# Design review: a nanobody against a Lactobacillales N-acetyltransferase

Target, an N-acetyltransferase from Lactobacillales: MKIAMGLLSFISDFKDFDRLNKLCEKYQNEDNRALYLWKDEDTENFIGVIGVEFDDEDVLVRQIAVNPSFRHEGIAHKMLDAVQEINRKKSLMGTLELTSILTHWKEAPK

Starting nanobody, numbered sequentially rather than by an antibody scheme: EVQLVESGGGVVQPGGSLRLSCVASRISLIPGAMAWYRQTPGNQRDWLATIRGSGRTNYADSVKGRFTVSRDNAKNTVYLQMNSLRPEDTALYYCRDELSDYWGQGTLVTVSS

A model of the two together, with the target as the first chain:
């Protein structure tokens, strides 16, 4: 999807079009992967994307990207909150690249 | 809260058509992949169709060629177009975020002469 690709391209590894296409093919072809978009309520623009992989016990967060113009508004944490809400029986985990974001999210005051 | 709301159910004659809608409304978080299920009394929910964020669709054999899943990104709405309806299509129809445990409340479709 073009909107998701635009947001995913803010991740440095996916500025390369071939890598970005391969990532999107994984989400299209792998039945245990999902992409979620975050729509900003004020502008009605899509400003964030979160890509996950499911297993029996966990939701593995593989990609998080937020439009740089909307950083500092806690969007990444809001996306993680929403993904947890719709997967209340599972634990959210992150890849090595996302350990800091997931750790800060778990430690944040609720 | 994340909320899924189905609508468009009703009573229709055999051979008729209906279009169901599902609004994935938590205004901020929008699922990329959505599925339709149906349930008859005393049975488990049966998977019918899936539409992914890529636009890729999959169908159960029982509805292939008769049902079409689509989405309108501007309205954050997923549709199930049901054609050539049969009495055995009578059920509660649910939408679901593809891989989560999150479901809508269901909309009733009755196909009777």
């Amino acid at each position: 999807m073009k909107i998701a690709m635009g947001l995913l391209s803010f991740i440095s590894d996916f500025k390369d079009f071939d890598r970005l296409n391969k990532l999107c093919e994984k989400y299209q072809n792998e039945d245990n992967r999902a992409l979620y978009l975050w729509k900003d309520e004020d502008t009605e623009n899509f400003i964030g994307v979160i890509g996950v992989e499911f297993d029996d016990e966990d939701v593995l967060v593989r990609q998080i990207a937020v439009n740089p113009s909307f950083r500092h508004e806690g969007i990444a944490h809001k996306m993680l909150d929403a993904v947890q809400e719709i997967n209340r029986k599972k634990s959210l985990m992150g890849t090595l690249e996302l350990t800091s974001i997931l750790t800060h999210w778990k430690e944040a005051p609720k | 809260e994340v909320q899924l709301v189905e609508s468009g159910g009703g009573v229709v004659q055999p051979g008729g058509s209906l279009r169901l809608s599902c609004v994935a409304s938590r205004i901020s978080l929008i699922p990329g992949a959505m599925a339709w299920y149906r349930q008859t009394p005393g049975n488990q929910r049966d998977w019918l169709a899936t539409i992914r964020g890529s636009g890729r669709t999959n169908y159960a054999d029982s509805v292939k060629g008769r049902f079409t899943v689509s989405r309108d990104n501007a309205k954050n709405t997923v549709y199930l177009q049901m054609n050539s309806l049969r009495p055995e299509d009578t059920a509660l129809y649910y939408c679901r975020d593809e891989l989560s445990d999150y479901w809508g409340q269901g909309t009733l479709v009755t196909v009777s002469s």

All structures and binding outcomes described here were computed, and none was measured.

## 1. R56W

Adding R56W to the binder was predicted to weaken binding. R56, in CDR2, had made no lasting contact with the target, and the tryptophan variant could not be placed reliably, so the contacts left the loss unexplained. The starting design remained the reference.

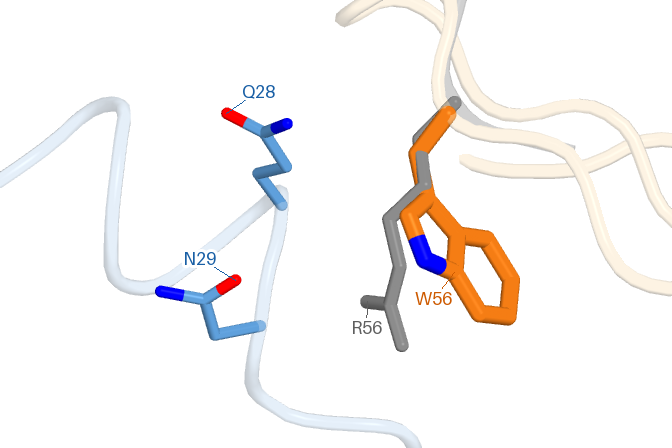
R56W laid onto the earlier design's pose near target Q28 and N29, with the old side chain gray, the new one orange and target residues blue. Here and below, any dashes link polar atoms that lie close in one sampled model; the text goes by what most predictions agree on, which may be fewer bonds.

## 2. D101Y

D101Y rendered the binder far less potent in the prediction. The CDR3 aspartate had only grazed target I86, N87, R88 and K89, yet with tyrosine no dependable pose emerged. A small acid may have suited this partly basic stretch better than a bulky ring. The reference was unchanged.

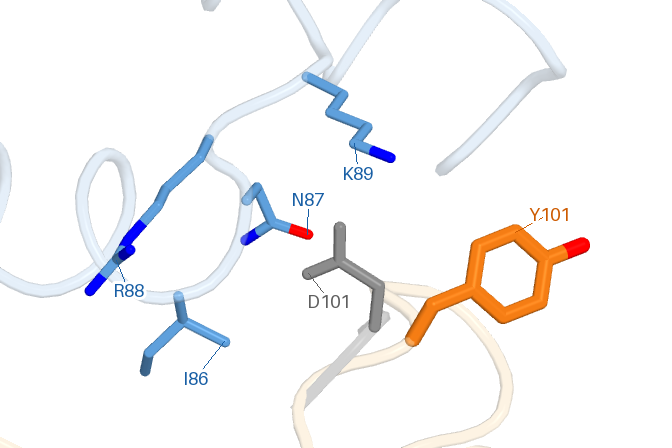
D101Y beside target I86, N87, R88 and K89.

## 3. P31E

The P31E variant was predicted to bind more strongly. In CDR1, proline had just brushed target L35. Glutamate formed a backbone hydrogen bond with that strand residue and lay against target M1, Y27, Q28 and L35, while binder I30 also gained contact with L35. Proline lacks an amide hydrogen, so removing it plausibly helped the loop pair with the strand. This variant became the reference.

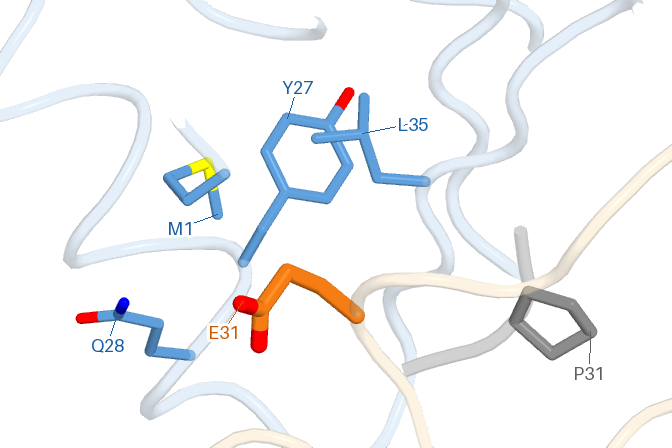
P31E with target M1, Y27, Q28 and L35, the old binder laid onto the new pose.

## 4. D101F and Y102M

Checked in silico, D101F with Y102M looked like a large downgrade. In the reference, these CDR3 residues both met target I86, D101 through a backbone hydrogen bond and Y102 through packing. The variant had no trustworthy pose. Its replacements could not be judged separately, although an aromatic at 101 had again accompanied a large loss. Neither was kept.

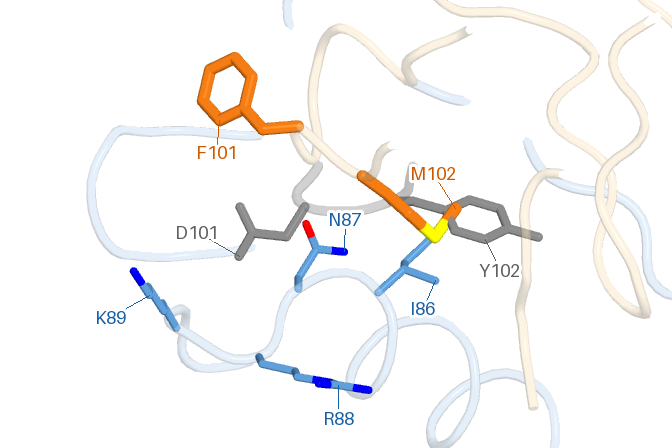
D101F and Y102M near target I86, N87, R88 and K89.

## 5. I30M

The binder with I30M roughly matched the reference in predicted binding. Methionine preserved this CDR1 position's backbone hydrogen bond with target L35 and its packing against L37, but gave up packing against L35. The exact shape of the hydrophobic side chain apparently mattered little. I30 stayed.

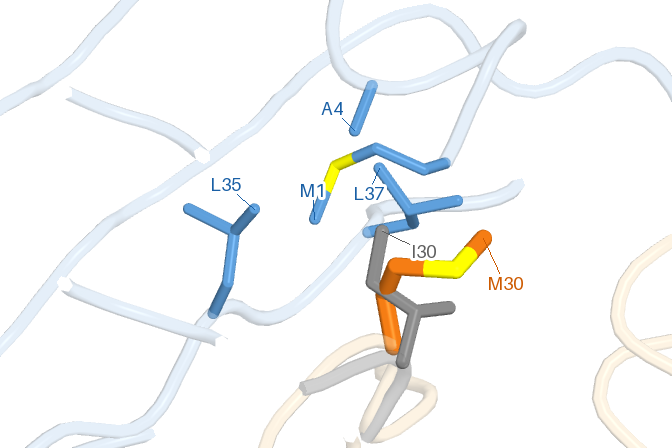
I30M among target M1, A4, L35 and L37.

## 6. I30V and R52K

Adding I30V and R52K was expected to tighten binding. Valine, like methionine, kept the backbone bond to target L35 and the L37 contact while losing L35 packing. In CDR2, lysine retained arginine's salt bridge to target D31 without its packing there.

Contacts along a target helix also shifted. Binder V2 left A82, E85 and I86, while binder Q3 reached I86, R26 reached A82 and I27 reached V83. The gain could not be assigned to either replacement, and both entered the reference.

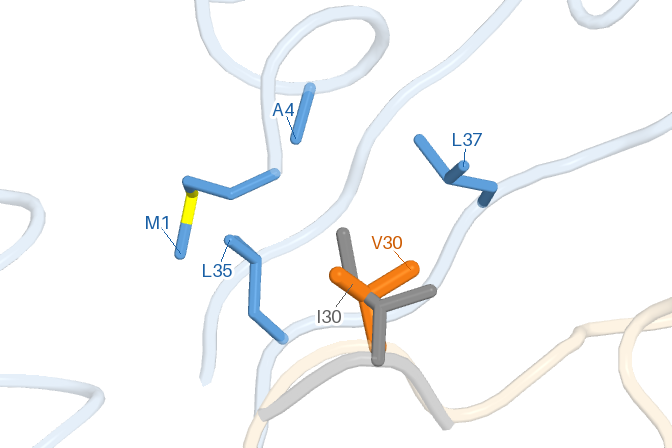
I30V among target M1, A4, L35 and L37.

## 7. S28I, A33P and Y102F

Together, S28I, A33P and Y102F rendered the binder more potent in the model. In CDR1, isoleucine kept serine's backbone bond with target L37 and added a hydrophobic contact with F46. Proline lightly touched target D31 and R33, where alanine had made no stable contact. In CDR3, phenylalanine rested on target I86 as tyrosine had.

Binder V2 returned to target A82 and E85, and Q3 left I86. Binder R26 traded its A82 contact and E85 salt bridge for packing against W38. Covering F46 was a plausible source of the gain, but no replacement was isolated. All three were carried forward.

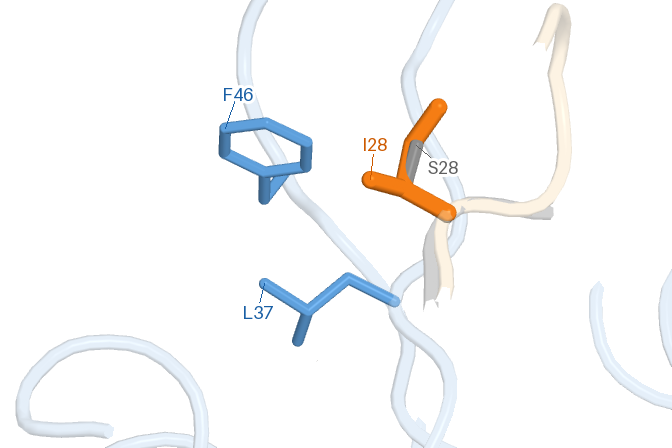
S28I beside target L37 and F46.

## 8. I27W and V30K

The variant combining I27W and V30K was predicted to bind far less strongly. Binder I27 had nestled against target Y36, W38 and A82, between strand and helix. Tryptophan additionally reached L37, I50, M79 and V83. Lysine kept the backbone bond to target L35 and the L37 contact, but lost the L35 packing that valine had by then recovered. Crowding at 27 or a charge beside the leucines could have been responsible. The reference stood.

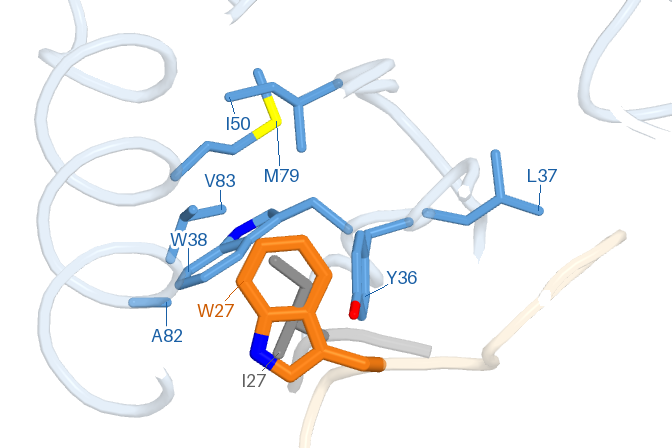
I27W among target Y36, L37, W38, I50, M79, A82 and V83.

## 9. L29V

In silico, L29V looked like a downgrade. The CDR1 leucine had spanned target A34 and Y36, whereas valine reached only Y36. Binder I27 also lost target A82, and V30 lost its packing against L35. The shorter, beta-branched side chain seemed to seat the whole loop less well, and L29 was retained.

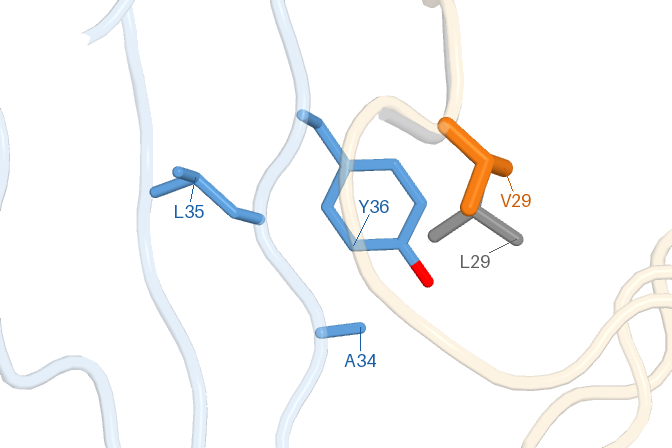
L29V against target A34, L35 and Y36.

## 10. I27T

The binder with I27T fell far short of the reference in predicted binding. Threonine abandoned isoleucine's contacts with target Y36, W38 and A82, instead touching E41 and forming a backbone bond with K39.

The strand pairing slipped by one residue. Binder R26 lost its K39 backbone bond and yielded W38 packing to I28, while the backbone bond to target L37 passed from I28 to L29. This suggested that a well-fitting hydrophobe at 27 held CDR1 in register. I27 was kept.

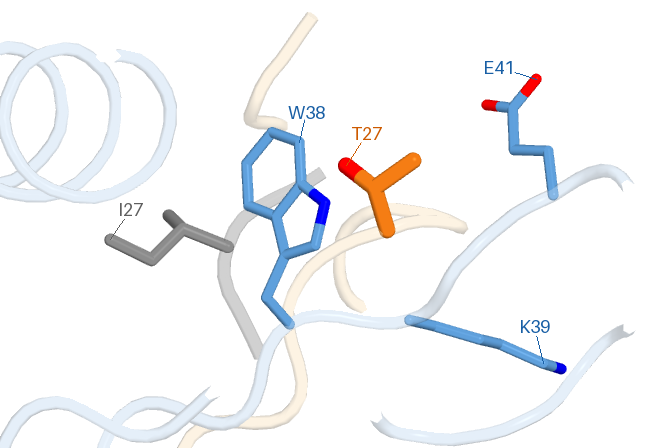
I27T with target W38, K39 and E41, the old binder laid onto the new pose.

## 11. F102V

Adding F102V was predicted to make binding weaker. Valine still touched target I86, but the surroundings rearranged. Binder V2 lost target A82 and E85, and R26 exchanged W38 packing for an E85 salt bridge. Binder Q3 picked up I86 and I27 picked up M79. The ring may have covered this end of the helix better than a small side chain could. F102 remained.

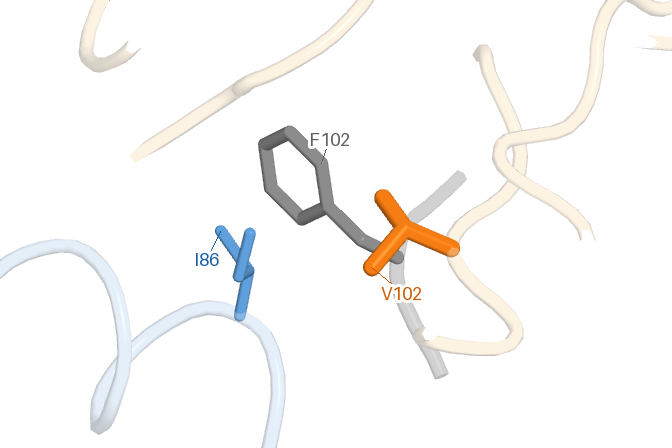
F102V against target I86.

## 12. G32F

G32F rendered the binder much less potent in the calculation. This CDR1 glycine had only skimmed target R33, and the phenylalanine variant found no convincing pose. The site may have lacked room for a ring, or the loop may have needed a backbone conformation that glycine adopts easily. The reference kept G32.

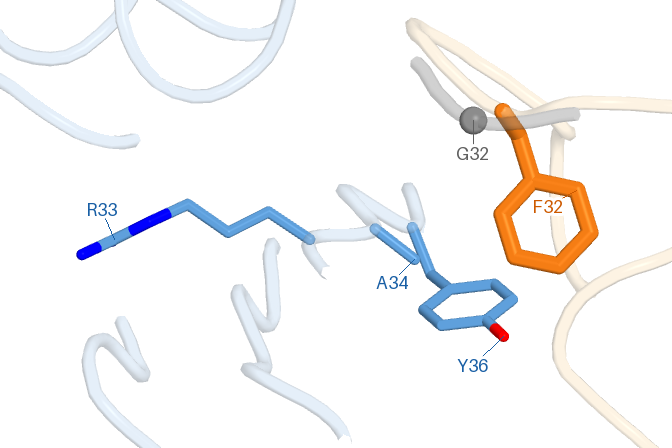
G32F near target R33, A34 and Y36.

## 13. E31A

The E31A variant probably bound more strongly, according to the model. Alanine kept the backbone bond with target L35 and the contact with Y27, while shedding glutamate's packing against M1, Q28 and L35.

Read alongside P31E, this suggested that the earlier gain had come from freeing the backbone to pair. Glutamate had formed no salt bridge, so partly burying its charge may have been a cost. This variant became the reference.

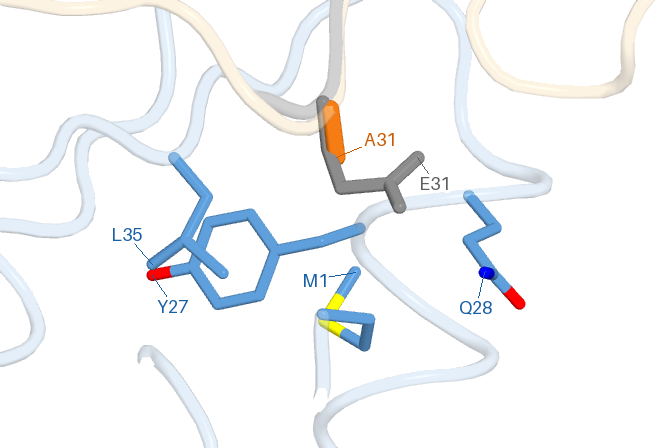
E31A with target M1, Y27, Q28 and L35.

## 14. R26Y

Checked computationally, R26Y came out as a downgrade. At the start of CDR1, tyrosine preserved arginine's packing against target W38 and E41 and its backbone bond with K39. The salt bridge to E41, however, became an ordinary hydrogen bond, so the missing positive charge was the likely cause. R26 stayed.

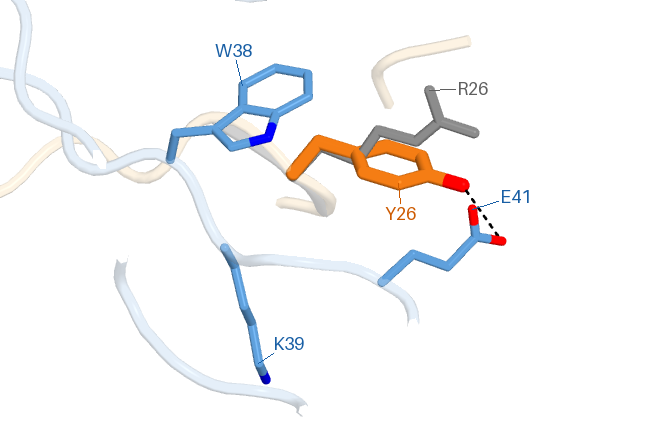
R26Y beside target W38, K39 and E41.

## 15. I27W

The binder with I27W alone underperformed the reference in the prediction. Tryptophan retained isoleucine's contacts with target Y36, W38 and A82 and extended to I50, M79, V83 and I86. That wider reach did not pay, perhaps because the ring fitted awkwardly between strand and helix.

The loss was smaller than in variant 8, hinting that V30K had added a penalty there, although the references differed at position 31. I27 was again retained.

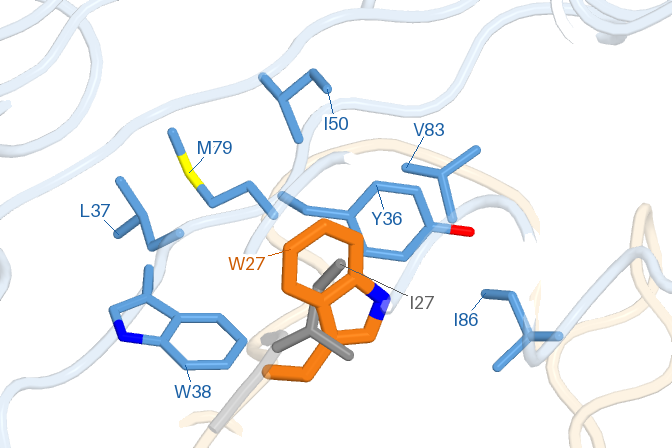
I27W among target Y36, L37, W38, I50, M79, V83 and I86.

## 16. P33R

Adding P33R was expected to leave binding about the same. Proline had sat at the fringe of target D31 and R33. Arginine packed against D31 and formed a salt bridge with it, but binder L99 lost its contact with target R33. The changes may have offset each other, or D31, already paired with binder K52, may have had little more to offer. P33 remained.

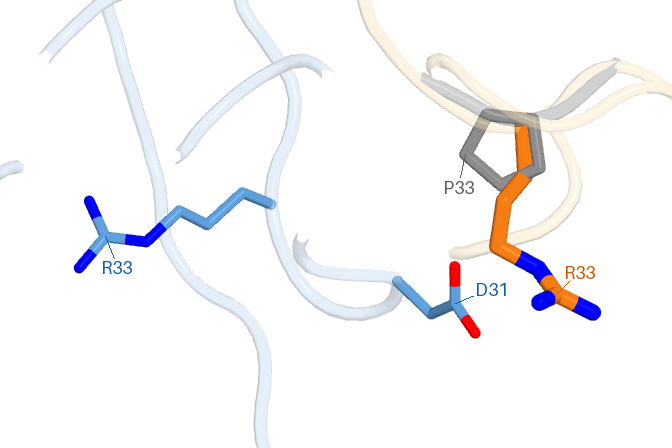
P33R near target D31 and R33.

## 17. L29F

L29F rendered the binder far less potent in the model. Like valine, phenylalanine kept target Y36 but lost A34. Binder I27 lost target A82, D97 lost its packing against Y36, and D101 lost its backbone bond with I86. New contacts from binder V2 to target I86 and from V30 to M1 did not compensate. With both a smaller and a larger hydrophobe faring worse, the site appeared to select for leucine's shape. L29 was kept.

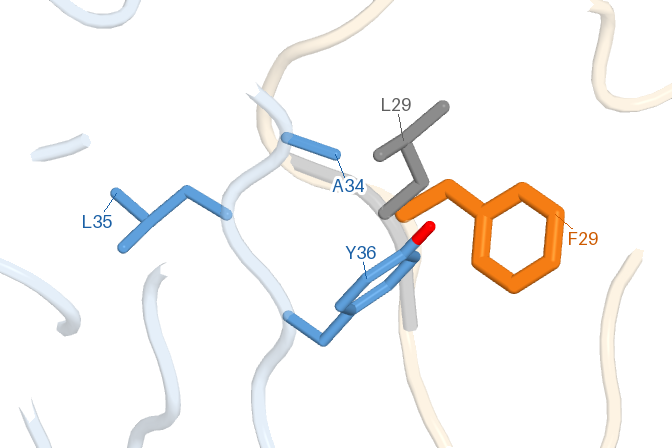
L29F against target A34, L35 and Y36.

## 18. R26T, D97F and F102A

The variant carrying R26T, D97F and F102A was predicted to bind less strongly. Threonine kept target W38 and the K39 backbone bond but lost E41, including the salt bridge. In CDR3, F97 gave up aspartate's hydrogen bond to target Y36, while packing against Y36 and I86. A102 still touched I86, as now did binder V2, and binder S100 gained a hydrogen bond to target N87.

The loss agreed with the earlier results at 26 and 102, but no individual share could be established. None of these replacements was kept.

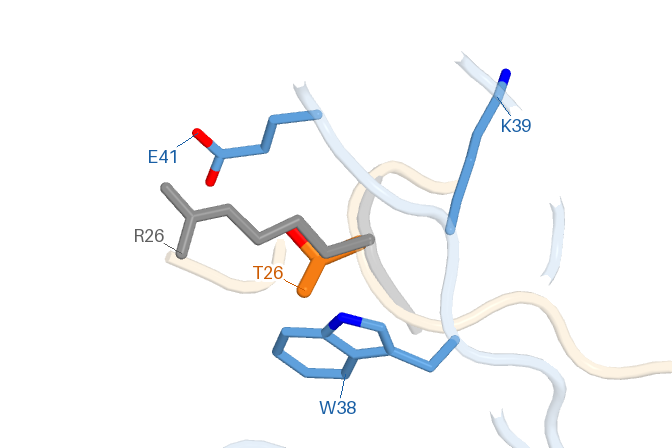
R26T beside target W38, K39 and E41.

## The resulting design

Variant 13 was the best overall. It differed from the start by S28I, I30V, P31A, A33P, R52K and Y102F, and was predicted to bind far better, with a confidently modelled interface.

Final nanobody: EVQLVESGGGVVQPGGSLRLSCVASRIILVAGPMAWYRQTPGNQRDWLATIKGSGRTNYADSVKGRFTVSRDNAKNTVYLQMNSLRPEDTALYYCRDELSDFWGQGTLVTVSS

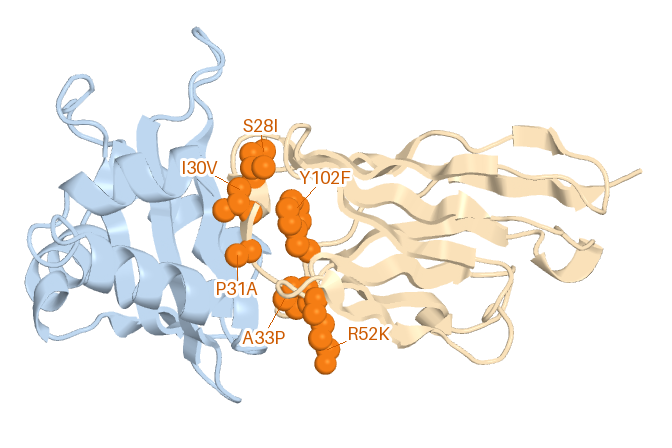
The final complex, with the target pale blue, the binder pale orange and side chains that differ from the start as orange spheres.

## What this target wants from a binder

The predictions favored a CDR1 paired along the target strand, with backbone bonds from binder 26 to K39, 28 to L37, and 30 and 31 to L35. Side chains appeared to hold that pairing in place. Isoleucine was preferred at 27, against target Y36, W38 and A82, and leucine at 29, against A34 and Y36. The best design also had isoleucine at 28 over target F46 and a modest hydrophobe at 30. Alanine did best at 31, and glycine beat phenylalanine at 32.

Around that core, the models favored arginine at 26 facing target E41, and retained a basic residue at 52 facing D31. CDR3 supplied a D97 hydrogen bond to target Y36, L99 packing against N32, R33 and F54, and a grip on I86 through S100, the D101 backbone and a ring at 102.

The predictions argued against proline at 31, aromatics at 27, 29, 32, 56 or 101, threonine at 27, valine at 29 or 102, and loss of the charge at 26. They favored side chains that fitted and kept the strand in register over those that merely touched more of the target.